# A nanobody interface with a winged helix regulator

Target, a winged helix family transcriptional regulator from Chloroflexota: MSSDDTSGLKISNVTIDREGRQVYCCGQPVELTWLQFNLLVYLCDNANRVCFYDELLEHAWHYDPDPGDWPIVRLAISRLRKSFQDCLNCKGVSLQIRTVRQIGYSVQISKSSQTGNM

Starting nanobody (VHH): QVQLVESGGGSVQAGGSLRLSCAASGYTSSIDVMAWFRQAPGKGDERVAVIDPKYGRTNYADSVKGRFTISQDNAKNTVYLQMNSLKPEDTALYYCASHNLVLGPDDNFNWGQGTQVTVSS

Backbone model:
Amino acid sequence: MSSDDTSGLKISNVTIDREGRQVYCCGQPVELTWLQFNLLVYLCDNANRVCFYDELLEHAWHYDPDPGDWPIVRLAISRLRKSFQDCLNCKGVSLQIRTVRQIGYSVQISKSSQTGNM
Amino acid sequence: QVQLVESGGGSVQAGGSLRLSCAASGYTSSIDVMAWFRQAPGKGDERVAVIDPKYGRTNYADSVKGRFTISQDNAKNTVYLQMNSLKPEDTALYYCASHNLVLGPDDNFNWGQGTQVTVSS
């Protein structure tokens, strides 16, 4: 974690170092491109809601959104999922990116939420 | 389960307007997304417009930008699709969908039965 702002994220196996632009799974670095890191951070900062295609293009790619660019988002998500495949063999909860067909993507956090009842 | 009931479809001349409504009921959990889809004869479905009821974000298919507006009423259980400057290619079965990220592991939408929109030239 690069900051104490976890946004309710309770993925014990994954940490994000914002300043260093590094992601770790079970203490091991996950190799991400600059765009993959931006995409992951945006999805995690907006966990448990659907991030629309145009939203992702604007905030992760810094594009003026164009539906012709949706395949770029789909490819980036596919590659991001692949980068976390090795994480599946480590103990604990792995990062899960859900597809909402024709609308966008969401990082789903299935454990205690940011606003969980304490 | 969420139950969705569409209304407001009909026939109209090109250049006209229609307003579709989708009333959600019976749900026991929050709705994360509400959307309008359409299916023209011989074509796959197309997501026309989407709204995030909690944050008010909207998005539109390029084919309808500037002509269609998705909105919600203050109760947040009803969404509308205002359709202006209608064209014959807008002819389709329009149906409402909802999605809740908490319920179930897949990308299942709850679907309405649809309301027909026919635009004659």

The target site combines hydrophobic residues (Val50, Phe52, Val100, Ile103), acidic helix residues (Asp54, Glu55) and basic or polar strand and loop residues (Arg49, Arg98, Arg101, Gln102). Numbering is sequential along each chain, not by antibody convention.

All structures and effects on binding described here come from computation rather than experiment. Each variant carries binder mutations and is compared with the template, the best design up to that point.

## CDR2 and CDR3 at the hydrophobic surface

D52N/D107S removes two acidic side chains: Asp52 grazes target Arg49, Val50 and Phe52, and Asp107 grazes target Arg101. The main point about this pair is that it greatly weakens the predicted interaction. No reliable binding pose emerges. Lost attraction to the arginines may contribute, but such faint contacts do not explain so large an effect.

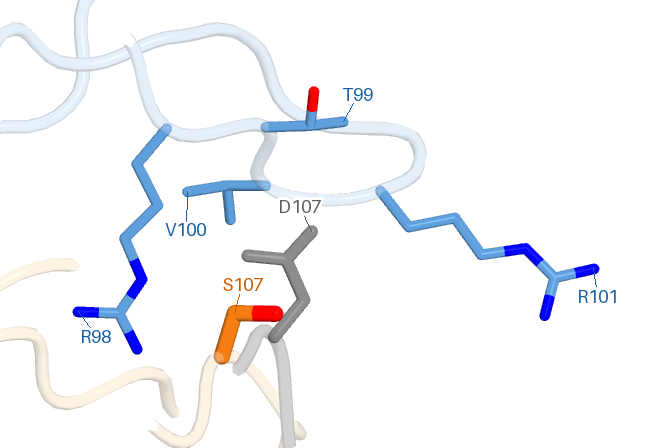
D107S beside target Arg98, Thr99, Val100 and Arg101, with the old side chain gray, the new one orange and target residues blue. Each close-up shows one of several predicted models, with close polar atoms joined by dashes; some don't hold up in repeat predictions, and the text doesn't count them.

Y55L/F109I replaces Tyr55, which rests on target Arg49, and Phe109, which lies against target Val100 and Ile103. The model suggests that affinity ends up far lower than before. The complex cannot be placed with confidence, and neither lost ring can be singled out as the cause.

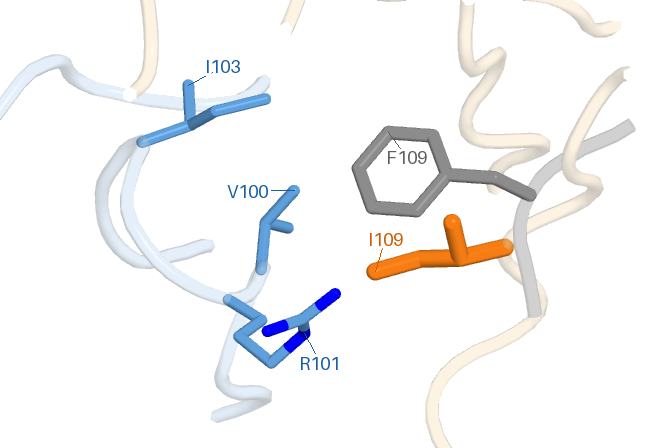
F109I beside target Val100, Arg101 and Ile103.

T58I/H99V alters Thr58, at the fringe of target Phe52, and His99, which sits against target Val100. For this variant, predicted affinity improves, and it becomes the template. Ile58 remains peripheral, while Val99 keeps the Val100 contact. A compact nonpolar side chain plausibly suits that hydrophobic neighbor better than histidine, although neither mutation is tested alone.

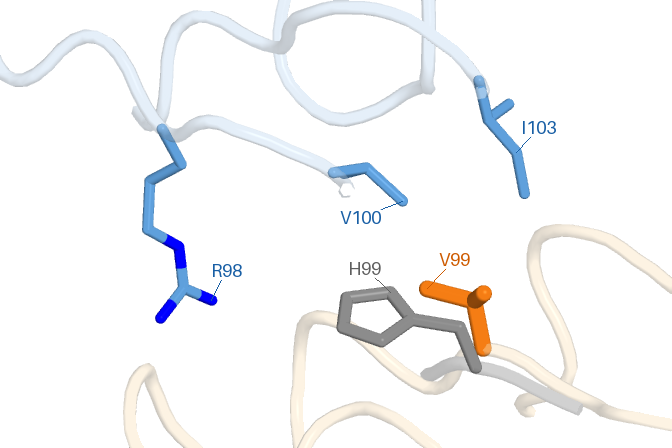
H99V beside target Arg98, Val100 and Ile103.

Y55V/G104V changes Tyr55, packed against target Arg49, and Gly104, whose backbone hydrogen-bonds to target Arg98. If both are engineered into the binder, the target is expected to find it an essentially unchanged partner, and the template stays. Val55 still meets Arg49, while Val104 only brushes Arg98. Neither the ring nor that particular bond appears essential.

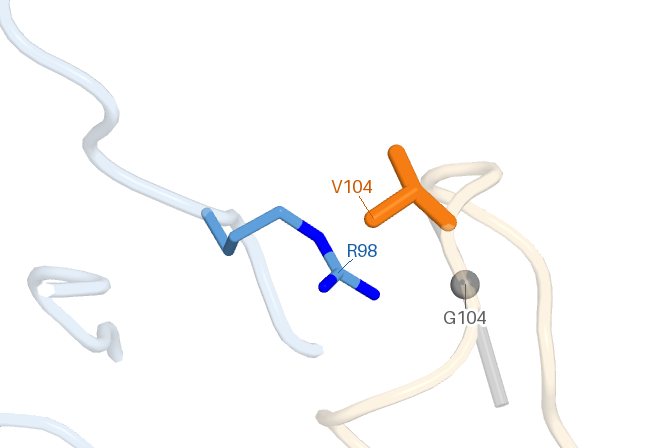
G104V beside target Arg98.

I58T/V99F restores threonine at the edge of target Phe52 and enlarges Val99, which contacts target Val100. The prediction flags affinity as sharply down. Phe99 reaches target Val50 as well, but binder Asp45 loses its salt bridge to target Arg101 and its hydrogen bond to Gln102, and binder Gly104 releases target Arg98. The bulky ring may push the binder out of register.

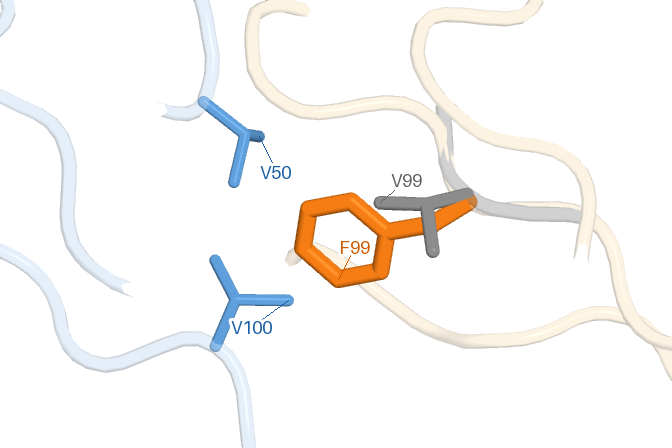
V99F beside target Val50 and Val100, with the old binder superimposed on the new pose.

## The Arg98 strand and the surroundings of target Phe52

D32N/P105G/N108P involves Asp32, which skims target Asn48 and Val50; Pro105, which leans on target Arg98; and Asn108, which has no stable contact. The key result is a stronger predicted interaction, and all three mutations carry forward. Asn32 hydrogen-bonds to the Asn48 backbone, the Gly105 backbone takes over from Gly104 in bonding Arg98, and Pro108 grazes that arginine. A rearranged CDR3 may fit better, though the contributions cannot be separated.

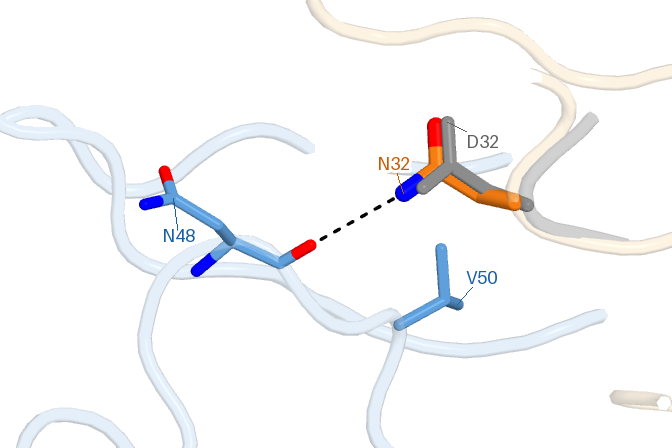
D32N beside target Asn48 and Val50.

N59I/V102T replaces Asn59, which contacts target Phe52 and hydrogen-bonds to Asp54, and Val102, which has no lasting contact. Modelling suggests that this leaves affinity lower than before. Ile59 keeps Phe52 but loses the bond. A branched nonpolar group may sit poorly beside the target's carboxylate.

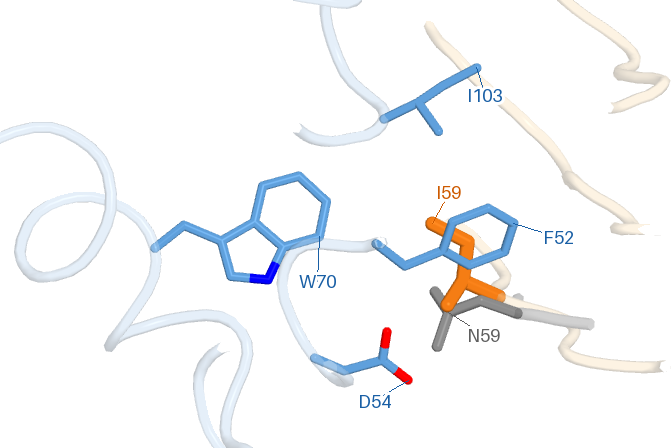
N59I beside target Phe52, Asp54, Trp70 and Ile103.

I51M/N59D changes the same asparagine together with Ile51, which only skirts target Phe52. For this variant, computed affinity holds about steady, and the template is retained. Met51 stays marginal, and Asp59 keeps the Phe52 packing while bringing a like charge near target Asp54. Small size and polarity may therefore matter more at binder position 59 than the hydrogen bond.

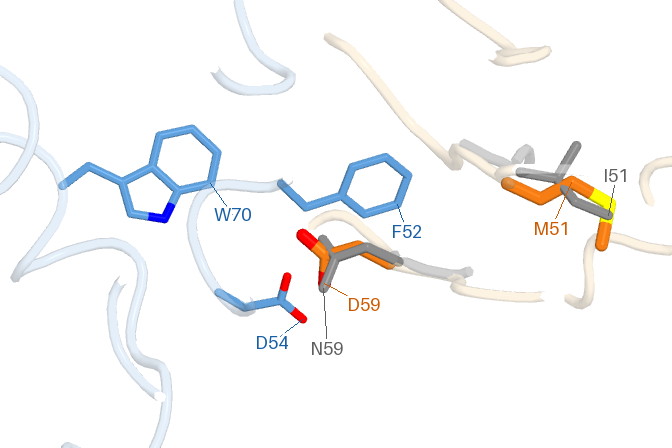
N59D and I51M beside target Phe52, Asp54 and Trp70.

N32M/V50L/I58L alters Asn32, bonded to the target Asn48 backbone; binder Val50, seated on target Phe52 and Ile103; and Ile58, at the margin of Phe52. With these built in, the target is predicted to find the binder a looser partner. Met32 loses the bond, Leu50 keeps both neighbors, and Leu58 has no persistent contact. The lost bond or crowding by Leu50 could be responsible.

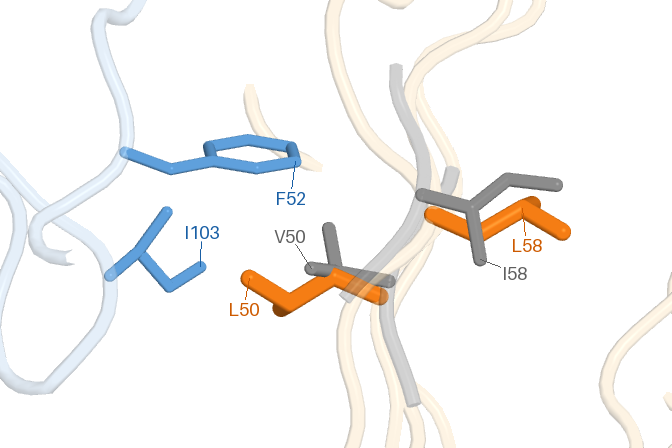
V50L and I58L beside target Phe52 and Ile103.

## The target segment from Val100 to Ile103

V50G/F109T shrinks binder Val50, which covers target Phe52 and Ile103, and Phe109, which covers target Val100, Arg101 and Ile103. Predicted affinity registers a steep fall. Gly50 scarcely reaches Phe52, Thr109 only brushes target Arg98, and binder Asp45 loses its salt bridge and a hydrogen bond to target Gln102. Stripping both side chains probably leaves the hydrophobic surface poorly filled.

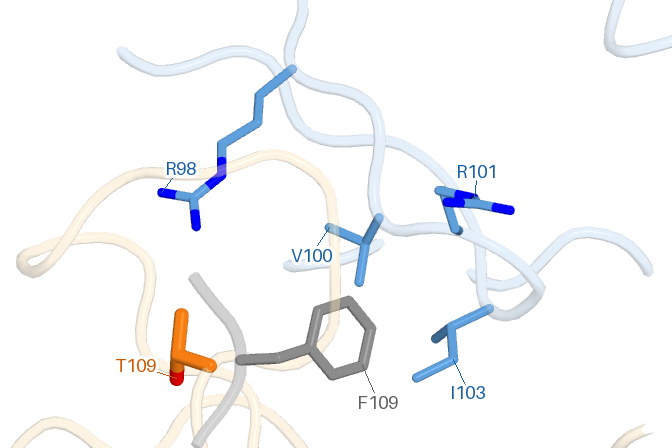
F109T beside target Arg98, Val100, Arg101 and Ile103.

V33I/F109Q replaces the same phenylalanine along with Val33, which touches target Val50 and Phe52. What matters here is that the predicted interaction is left about the same, so the template stands. Ile33 keeps only target Val50, and Gln109 gives up the ring's packing. Binder Leu101 gains target Arg49 and Ser106, however, and the Leu103 backbone replaces Gly105 in bonding target Arg98, which may compensate.

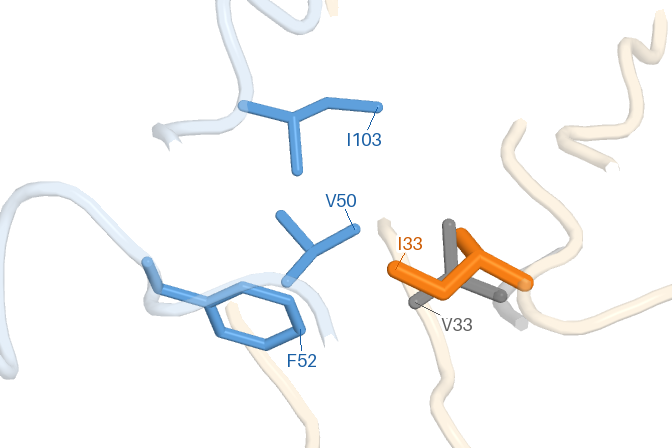
V33I beside target Val50, Phe52 and Ile103.

A35I/G105W/P108Y enlarges Ala35, just within reach of target Ile103; Gly105, backbone-bonded to target Arg98; and Pro108, which grazes that arginine. The model puts affinity far below the template's. Ile35 meets Ile103, Trp105 adds packing against target Gln96 and Arg98, and Tyr108 engages target Thr99 and Val100. Yet binder Asp45 loses links to target Arg101 and Gln102, suggesting that the added bulk displaces the framework.

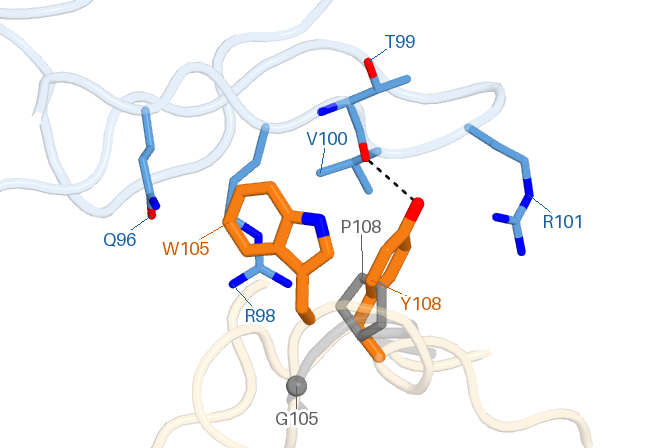
P108Y and G105W beside target Gln96, Arg98, Thr99, Val100 and Arg101.

V99F/L103V changes Val99, against target Val100, and Leu103, which has no consistent contact. For this variant, predicted affinity declines steeply. Phe99 again spans target Val50 and Val100, Val103 skims target Gln108, and binder Asp45 and Arg47 lose hydrogen bonds to target Gln102. A similar result with a different companion mutation suggests that phenylalanine is too large here.

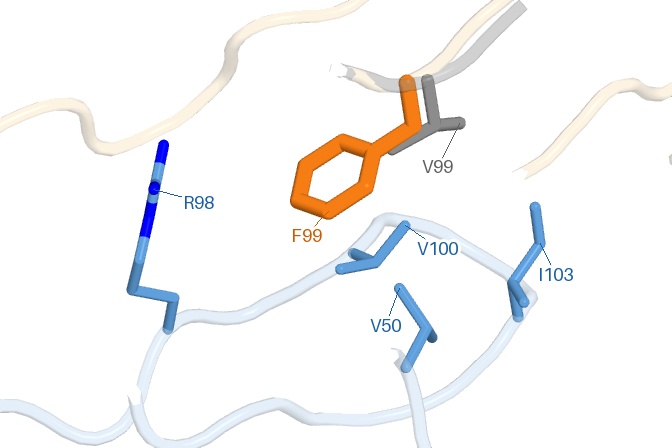
V99F beside target Val50, Arg98, Val100 and Ile103.

## Charged side chains and backbone contacts

R57P/G105R/F109Y replaces Arg57, which lies on target Arg49 and Phe52 and salt-bridges Glu55; Gly105, bonded to target Arg98; and Phe109, on target Val100, Arg101 and Ile103. Once these are introduced, the target is expected to find a much looser partner. Pro57 disengages, Arg105 keeps the backbone bond, and Tyr109 bonds to the Arg101 backbone but leaves Ile103. Binder Asp45 also loses its partners. Removing the Arg57 contacts is a plausible, though unisolated, cause.

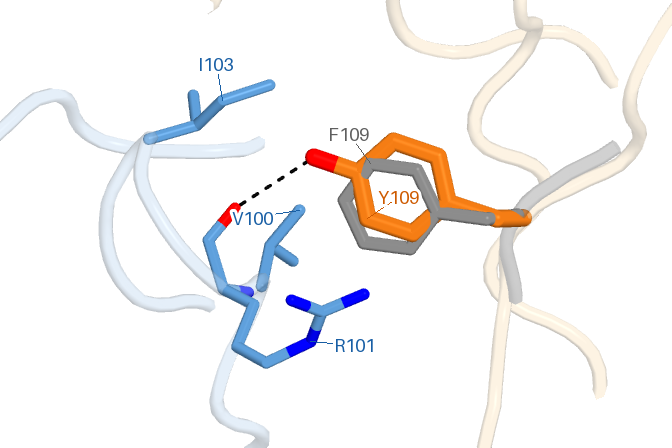
F109Y beside target Val100, Arg101 and Ile103.

N59H/D106E/P108D alters Asn59, which engages target Phe52 and Asp54, plus Asp106 and Pro108, both in glancing contact with target Arg98. The computed affinity is flagged as far lower. His59 keeps only Phe52, Glu106 remains peripheral, and Asp108 forms a salt bridge with Arg98. That gain apparently cannot offset the other changes, including binder Asp45 parting from target Arg101 and Gln102.

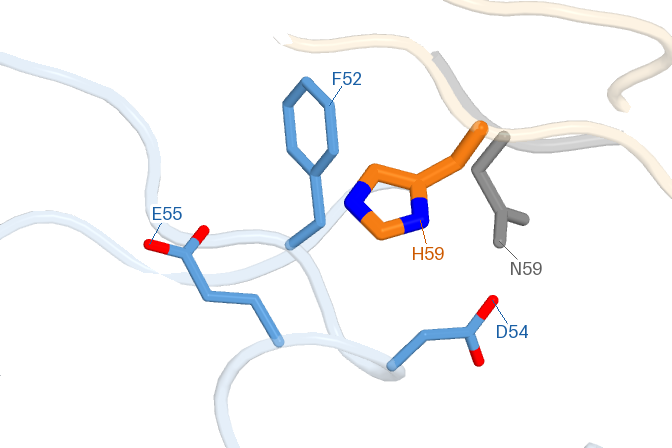
N59H beside target Phe52, Asp54 and Glu55.

Y55E/V99M/L101N changes Tyr55, on target Arg49; Val99, on target Val100; and Leu101, which contacts target Val50 and Gln108 and bonds Arg98 through its backbone. The central finding is a greatly weakened predicted interaction. No dependable pose is obtained. Making Leu101 polar while lengthening residue 99 may disrupt the hydrophobic center, although Glu55 could also contribute.

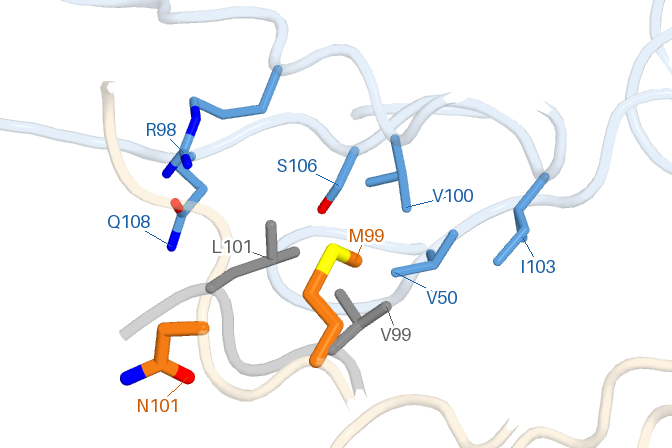
L101N and V99M, superimposed on the earlier design's pose, beside target Val50, Arg98, Val100, Ile103, Ser106 and Gln108.

G104P/D107N replaces Gly104 and Asp107, neither of which holds a stable target contact in the template. The model suggests that affinity is higher than before, and this variant becomes the template. Asn107 forms a backbone-to-backbone hydrogen bond with target Thr99, lies against Arg101 and bonds to its backbone. Pro104 grazes target Arg98, which the binder's Leu103 backbone now also bonds, while binder Asn32 releases target Asn48. Proline may stiffen CDR3 in a shape that lets asparagine engage the strand.

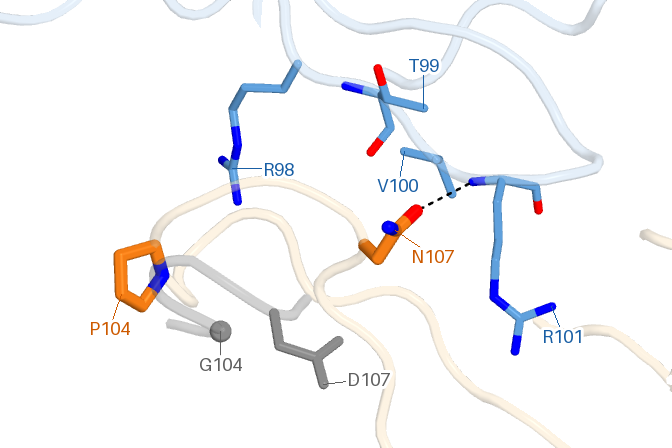
D107N and G104P beside target Arg98, Thr99, Val100 and Arg101, with the old binder superimposed on the new pose.

G105S/P108E alters Gly105, backbone-bonded to target Arg98, and Pro108, which lightly touches target Arg98, Thr99 and Val100. With this pair engineered in, the binder is predicted to be a looser partner. Glu108 salt-bridges Arg98, but Ser105 loses the backbone bond, and binder Asp106 and Asn107 lose their bonds to Thr99. The loop's shape seems worth more than an added charge pair.

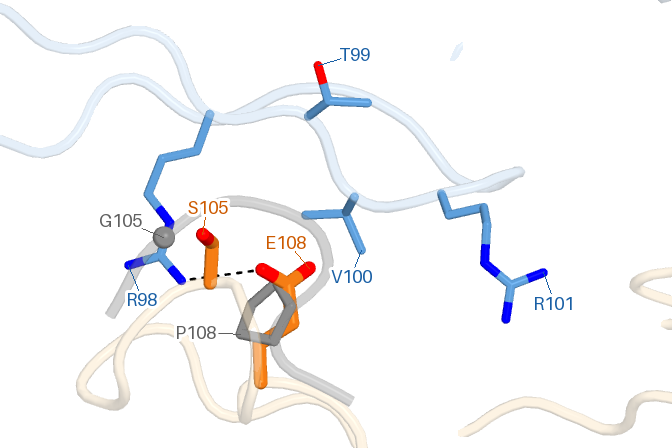
P108E and G105S beside target Arg98, Thr99, Val100 and Arg101.

## The interface as a whole

The best design carries D32N/T58I/H99V/G104P/P105G/D107N/N108P. It is predicted to bind far better than the starting nanobody, and its interface is modelled with confidence.

Final sequence: QVQLVESGGGSVQAGGSLRLSCAASGYTSSINVMAWFRQAPGKGDERVAVIDPKYGRINYADSVKGRFTISQDNAKNTVYLQMNSLKPEDTALYYCASVNLVLPGDNPFNWGQGTQVTVSS

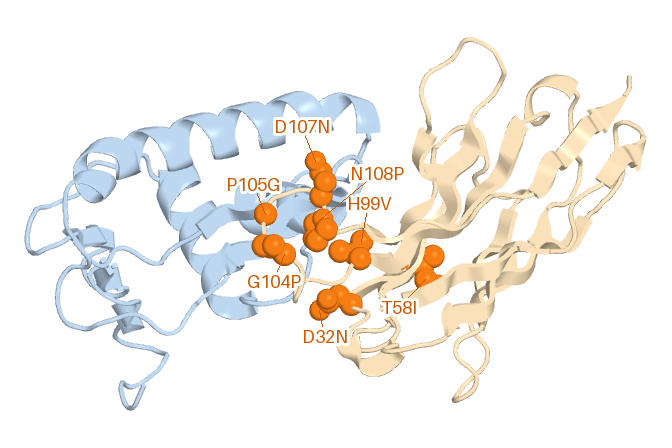
The whole final complex, with the target pale blue, the binder pale orange and side chains that differ from the start as orange spheres.

The predictions favor moderately sized nonpolar side chains over the target's hydrophobic surface: binder Val33 and Val50 on target Phe52, binder Val99 on target Val100, and binder Leu101 on target Val50. Binder Phe109 covers target Val100, Arg101 and Ile103, although glutamine is tolerated there alongside V33I.

Around this center, they favor binder Arg57 paired with target Glu55, a small polar residue at binder position 59, and framework Asp45 and Arg47 holding the target's Arg101–Gln102 loop. Every large predicted loss that still yields a reliable pose breaks an Asp45 hydrogen bond to Gln102, even though Asp45 is never mutated.

In CDR3, the favored combination is Pro104, Gly105, Asn107 and Pro108, in a loop that hydrogen-bonds to target Arg98, Thr99 and Arg101, largely through backbone groups. Because mutations are tested in groups, individual assignments remain inferences. With that limit, the predictions argue against phenylalanine at binder position 99, stripping positions 50 and 109 together, and adding bulk or charge at 105 and 108 that gains a local contact at the expense of existing bonds.